# Design review: a three-helix minibinder against a DUF2750 domain protein

Target, DUF2750 domain-containing protein: MNSYKSIDELITSLSLLDQGEWIYVNLNSWNSYPENTEFYYIPWDYIQNLNDNEIYLDEEDMEMPLVVKELNLRGWMLVSSLTYIAQNKTSGGYDNKWFIDEVNYYREYDTFRT

Starting binder, 68 residues: QSLIERVLDILRAEGMPEDFLEQFREFLERRVARRRGPGNEALRALELIAKARRLYRRYLREERRRRQ

The two are predicted to dock like this:
């Protein structure tokens, strides 16, 4: 399991991550303070090796490690979707605001603006 | 062949049993689906596969309890 303390740190790491895995966040943190949100990479193999007493079920009935229950993490974005957004980043008005807006659009409309 | 059917074929090839695949189909049908545009079907398939793998882990834990 890995954590990333900023959007830039997460983006830099995307090519090292399994594209079929989820990134988790505290959704209240993401919605209120996206620039200060921590991102968690919790691969399926890690969860698959936990005992029944080491997991809890989130609100979508997804198994989560009990050790992170206090963080109130939810599935946020698939690595492959983040990679696609990061690859289409424009250089002209470039900052993390564009990335945040694209992620929020995808999460609301289940598609990309580009 | 629909996106859902293609995803189910992939999960079947990974060894997931038919009763789980039917539960997963029902799971998708019960949920209020987010609006889906003409976007990237390959990325959508990856999302569905990732979700199925996690639900399958729960299914396996439930199967073990049933057999105990």
């Amino acid at each position: 399991m890995n954590s990333y303390k900023s959007i830039d740190e997460l983006i830099t790491s995307l090519s090292l991550l399994d594209q079929g895995e989820w990134i988790y966040v505290n959704l209240n943190s993401w919605n209120s303070y996206p620039e200060n949100t921590e991102f968690y990479y919790i691969p399926w193999d890690y969860i698959q090796n936990l005992n029944d007493n080491e997991i809890y079920l989130d609100e979508e009935d997804m198994e989560m490690p009990l050790v992170v229950k206090e963080l109130n993490l939810r599935g946020w974005m698939l690595v492959s979707s983040l990679t696609y957004i990061a690859q289409n980043k424009t250089s002209g008005g470039y900052d993390n605001k564009w990335f945040i807006d694209e992620v929020n659009y995808y999460r609301e409309y289940d598609t990309f603006r580009t | 062949q629909s996106l859902i059917e293609r995803v189910l074929d992939i999960l079947r090839a990974e060894g997931m049993p038919e009763d789980f695949l039917e539960q997963f189909r029902e799971f998708l049908e019960r949920r209020v689906a987010r609006r889906r545009g003409p976007g990237n079907e390959a990325l959508r398939a990856l999302e569905l596969i990732a979700k199925a793998r996690r639900l399958y882990r729960r299914y396996l834990r439930e199967e073990r309890r049933r057999r105990q």

All structures here, and every gain or loss in binding, come from a structure prediction model; none of it has been measured in a laboratory.

1. Step 1 makes G39I + R57H on the starting design. Taken as a pair, the mutations appear to be binding-neutral by prediction, so the parent stays. Binder G39 sits in the loop between helices 2 and 3, and either residue there only grazes the target's end, near T111. Binder R57, on helix 3, hydrogen-bonds to the backbone of target Q48 and L50 and packs on Q48 and E63. H57 packs on W44 and Q48 and hydrogen-bonds to E63. Histidine probably passes because it is still polar enough to serve E63.

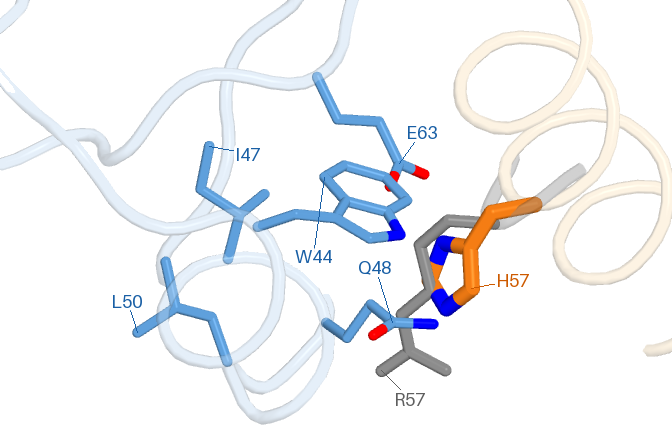
R57H, with the old side chain gray, the new one orange and target residues including W44, Q48 and E63 blue. In every panel, a dashed line is a polar contact in that particular model; the text counts only contacts that most of the models share.

2. Step 2 makes R31K + R58L. It would seem that the pair leaves predicted affinity for the target lower, and the parent stays. On helix 2, binder R31 forms a salt bridge with target E60. On helix 3, binder R58 packs on L57, D61 and E63 and pairs its charge with D61. The model settles on no placement for either new side chain, so the new contacts can't be read. Leucine has no charge to offer D61, which may be part of the loss.

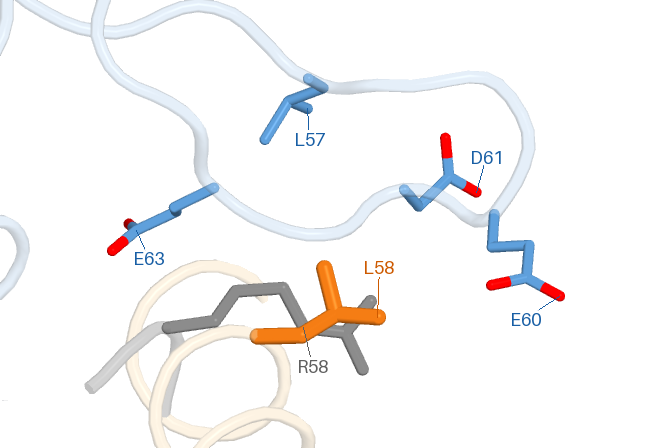
R58L, drawn with target residues L57, E60, D61 and E63.

3. Step 3 makes R35V + R61A. The double variant's predicted affinity for the target decreases, and the parent stays. Binder R35, in the loop, makes only light contact with target Y109 and D110. Binder R61, far along helix 3, does more: salt bridges with D52 and E63, a hydrogen bond to the backbone of L50, and packing on I55. The variant's pose is too uncertain to show what replaces these. Alanine is short and uncharged, so it likely can't stand in for R61.

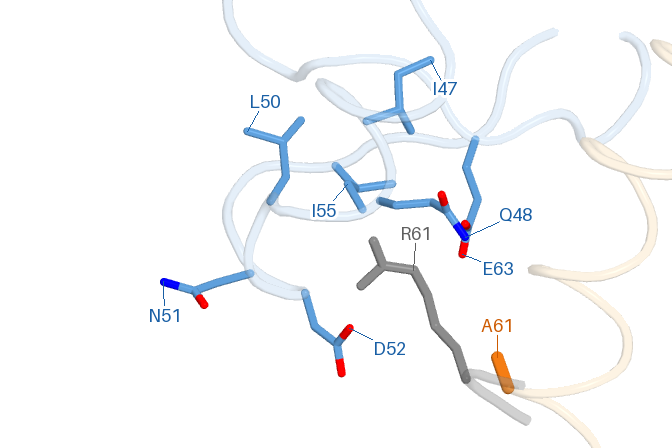
R61A, drawn with target residues including L50, D52, I55 and E63.

4. Step 4 makes G39V + R54Q. Predicted call on the pair: enhances binding. It becomes the parent. Binder R54, on helix 3, has a salt bridge with target E21, packs on W22 and M62, and hydrogen-bonds to Y24. Q54 gives up E21 and M62 but keeps W22 and Y24, while V39 finds no steady contact. Nearby, binder R57 gains a salt bridge with E63, and R58 trades its salt bridge with D61 for a hydrogen bond to the backbone of E60. Glutamine may suit this spot by staying polar with less bulk, though the two mutations aren't separated.

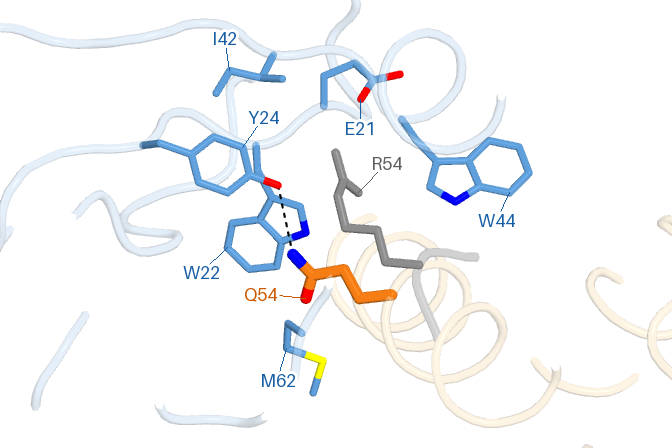
R54Q, drawn with target residues including E21, W22, Y24 and M62.

5. Step 5 makes R36V + R53Q. Taken together, the mutations appear to disfavor binding strongly in the model, and the parent stays. Binder R36, in the loop, packs on target Y109; binder R53, on helix 3, packs on W44. Neither replacement is placed with confidence. Both are smaller than arginine and may cover those aromatic rings less well, but which one does the damage is unknown.

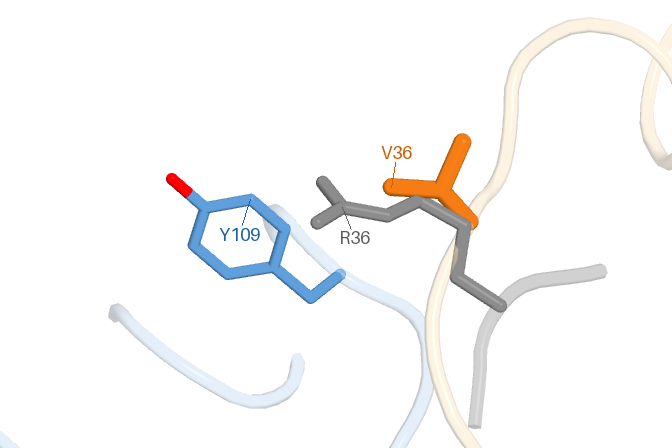
R36V, drawn with target residue Y109.

6. Step 6 makes R57V + R58Y. It would seem that this pair leaves predicted affinity far lower, and the parent stays. The two are neighbors on helix 3. In the parent, binder R57 packs on target Q48 and has a salt bridge with E63, while R58 packs on D61 and hydrogen-bonds to the backbone of E60. The new arrangement is unresolved. Both mutations remove positive charge beside acidic residues, a plausible reason for the drop.

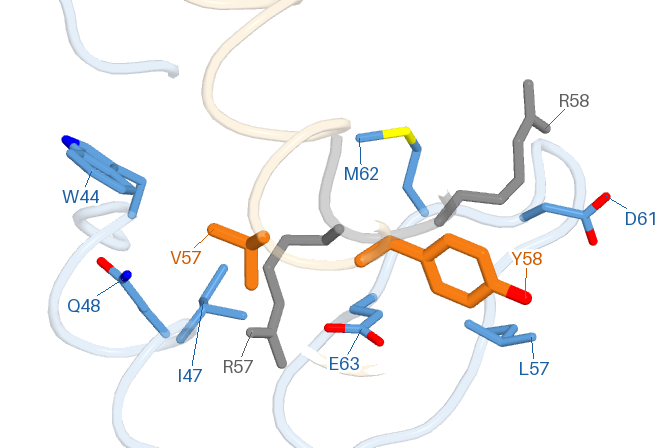
R57V and R58Y, drawn with target residues including W44, Q48, D61 and E63.

7. Step 7 makes N40L + R61W. The variant's predicted affinity for the target decreases sharply, and the parent stays. Binder N40, in the loop, only grazes target Y84. Binder R61 now holds D61 and E63 through salt bridges and packs on L57. No reliable placement emerges for L40 or W61. Tryptophan is large but uncharged, so the loss of charge pairing at 61 may matter here, as it may have with alanine.

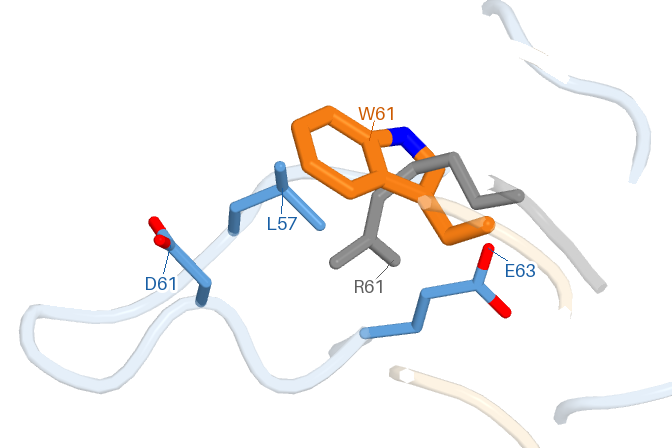
R61W, drawn with target residues L57, D61 and E63.

8. Step 8 makes R44F alone. Predicted call: strongly enhances binding. It becomes the parent. Binder R44, near the start of helix 3, has a salt bridge with target D110; F44 packs on that same residue instead. The charge pairing isn't lost, because binder R31 now forms a salt bridge with D110 and R35 packs against it. The likely reading is that other arginines can answer D110, leaving position 44 free for an aromatic ring.

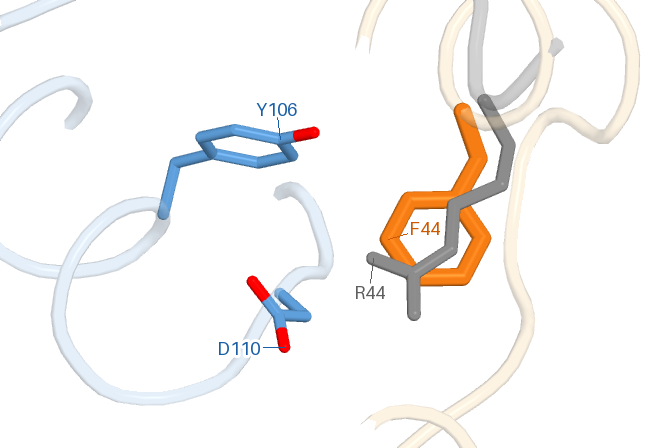
R44F, drawn with target residues Y106 and D110.

9. Step 9 makes N40G + L46E. Taken together, the mutations appear to favor binding by a large predicted margin, and the pair becomes the parent. Binder L46, on helix 3, hardly meets target L78 and S80; E46 hydrogen-bonds to S80, a polar match leucine can't make. Binder G40 just brushes F112, but the loop around it changes: R35 hydrogen-bonds to the backbone of D110, and the backbones of G37 and V39 bond to T111, while P38's bond there is lost. Credit can't be divided between the two.

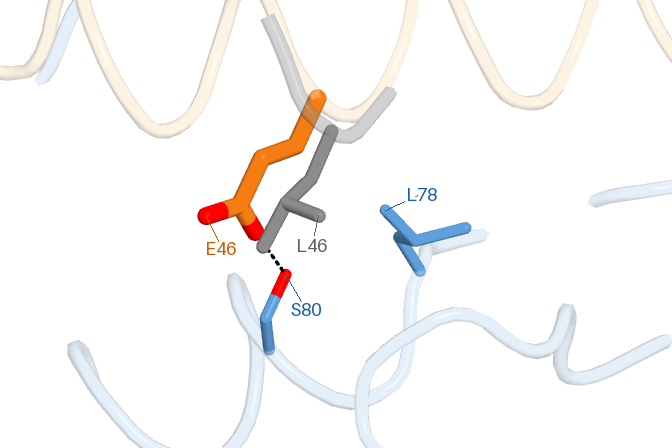
L46E, drawn with target residues L78 and S80.

10. Step 10 makes L43N + A50W. It would seem that the pair leaves predicted affinity far lower, and the parent stays. Both sit on helix 3. Binder L43 packs on target S80, Y84 and F112; N43 hydrogen-bonds to S80 but no longer packs on Y84. Binder A50 packs on W22 and L78; W50 packs on W22 and Y24, and Q54 loses its contacts with those two. The bulk of tryptophan may be crowding Q54 out.

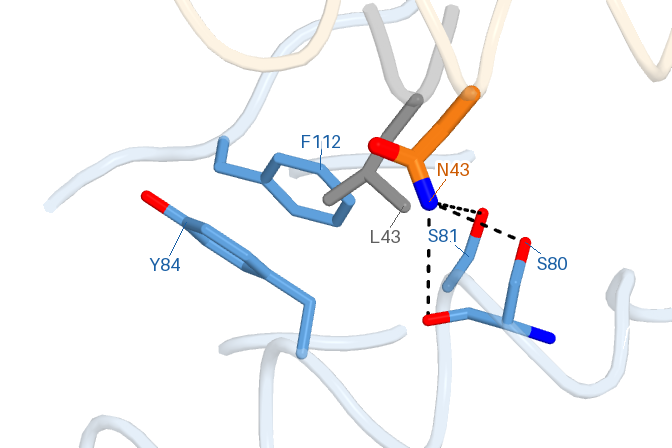
L43N, drawn with target residues S80, S81, Y84 and F112.

11. Step 11 makes R34K + F44I. The variant's predicted affinity decreases sharply, and the parent stays. Binder R34, on helix 2, has a salt bridge with target D110, while K34 makes only faint contact there. F44 packs on D110, and I44 finds nothing steady. Isoleucine is greasy but not aromatic, so a ring may be what counts at 44, though R34K could equally carry the loss.

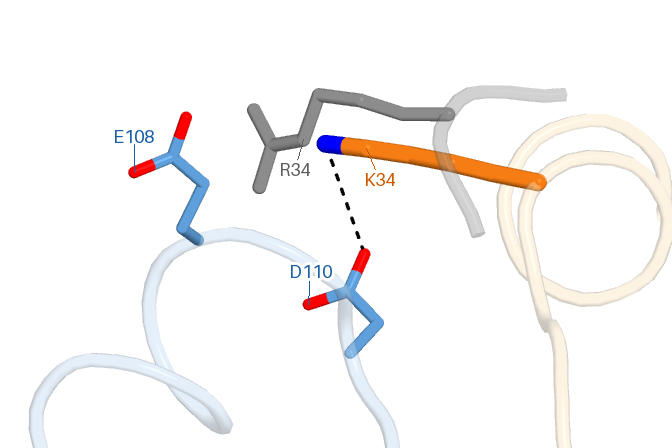
R34K, drawn with target residues E108 and D110.

12. Step 12 makes G40S alone. Predicted call: strongly reduces binding. The parent stays. Neither residue has much direct contact with the target; the changes are in the binder loop around it. R35 loses its hydrogen bond to the backbone of D110 and G37 its backbone bond to T111, though P38 gains one. Even a small side chain at 40 may disturb how this loop settles.

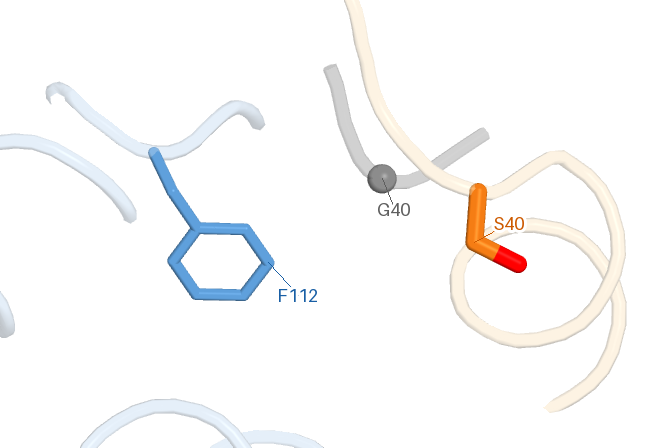
G40S, drawn with target residue F112.

13. Step 13 makes R31E + R57I. Taken together, the mutations appear to disfavor binding strongly in the model, and the parent stays. Binder R31 has a salt bridge with target D110, and E31 has no steady contact. R57 hydrogen-bonds to the backbone of W44 and pairs with E63; I57 keeps only packing on W44 and Q48. Glutamate likely repels D110, and isoleucine can't answer E63. Loop bonds from G37 and V39 to T111 also go.

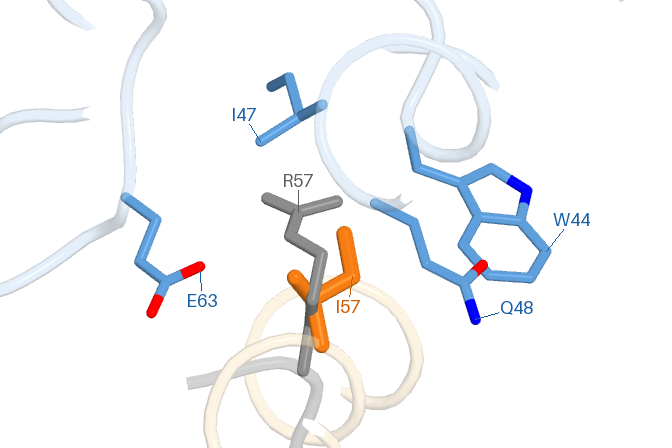
R57I, drawn with target residues W44, I47, Q48 and E63.

14. Step 14 makes E46Q + R58H. It would seem that the pair leaves predicted affinity about where it was, and the parent stays. Q46 keeps the hydrogen bond to target S80 and adds packing on L78. H58 still packs on L57 and E63 and hydrogen-bonds to E63, though it gives up R58's bond to the backbone of D61. Both replacements stay polar, which probably explains the tolerance.

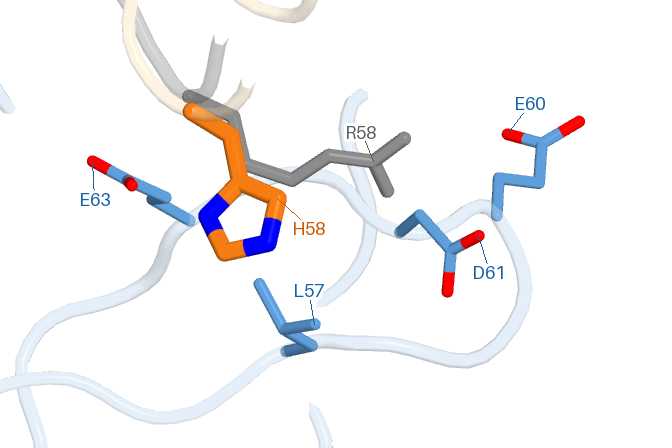
R58H, drawn with target residues L57, E60, D61 and E63.

15. Step 15 makes F44R + A50R. The variant's predicted affinity decreases sharply, and the parent stays. The first mutation restores the starting residue at 44; the second puts a long, charged side chain where binder A50 packs on target W22 and L78. The model commits to no pose for either. Arginine is probably too big and too polar for position 50.

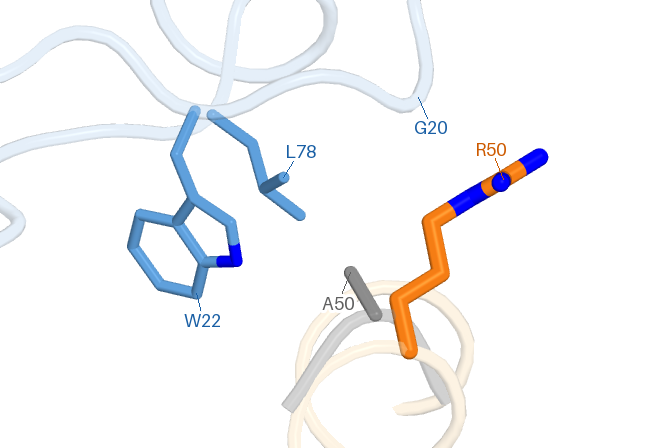
A50R, drawn with target residues G20, W22 and L78.

16. Step 16 makes R35I + L55Y. Predicted call: strongly reduces binding. The parent stays. Binder R35 hydrogen-bonds to the backbone of target D110 and packs on it; I35 only skims Y109 and D110. Y55, on helix 3, still packs on M62 as L55 does. Isoleucine can't form R35's hydrogen bond, and backbone bonds from R36, G37 and V39 to Y109 and T111 vanish as well.

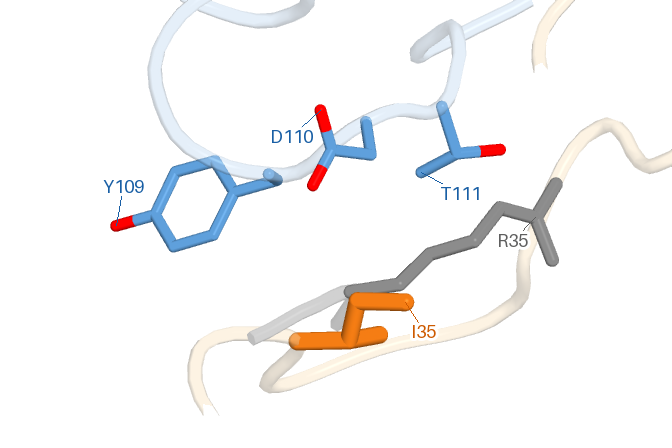
R35I, drawn with target residues Y109, D110 and T111.

The best design is the one from step 9, predicted to bind far better than the start. It carries G39V, N40G, R44F, L46E and R54Q.

Final binder: QSLIERVLDILRAEGMPEDFLEQFREFLERRVARRRGPVGEALFAEELIAKARQLYRRYLREERRRRQ

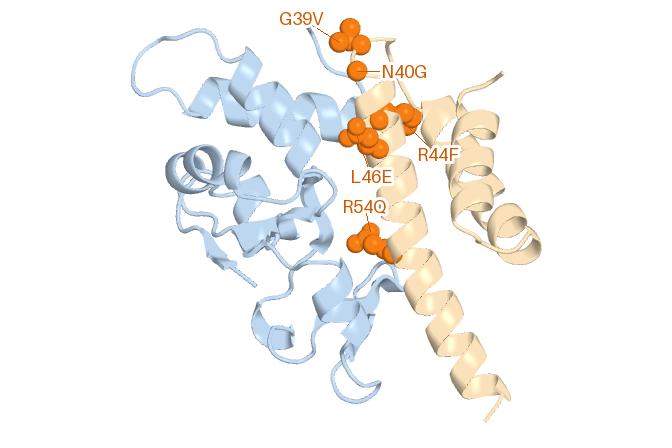
The final complex, with the target pale blue, the binder pale orange and the side chains that differ from the start as orange spheres.

What this target wants, as far as the predictions go, is positive charge around its acidic residues and a snug fit elsewhere. Arginine is favored at 57, 58 and 61, facing D61, E63 and D52. Histidine passes at 57 and 58, but the uncharged replacements tried at all three positions come in losing pairs. Arginine is also favored at 31, 34 and 35, around D110, with the same caution about pairs. At 44 the predictions favor phenylalanine over arginine, and isoleucine fares badly in company. Position 40 favors glycine: serine alone costs a great deal. At 46 a polar side chain that reaches S80 looks suitable, charged or not, and at 54 glutamine is compatible with W22 and Y24. Leucine at 43 and small alanine at 50 are best kept, since every variant there loses, though always alongside another mutation. The things to avoid are acidic residues near D110, bulk at 50, and side chains on the loop glycine at 40.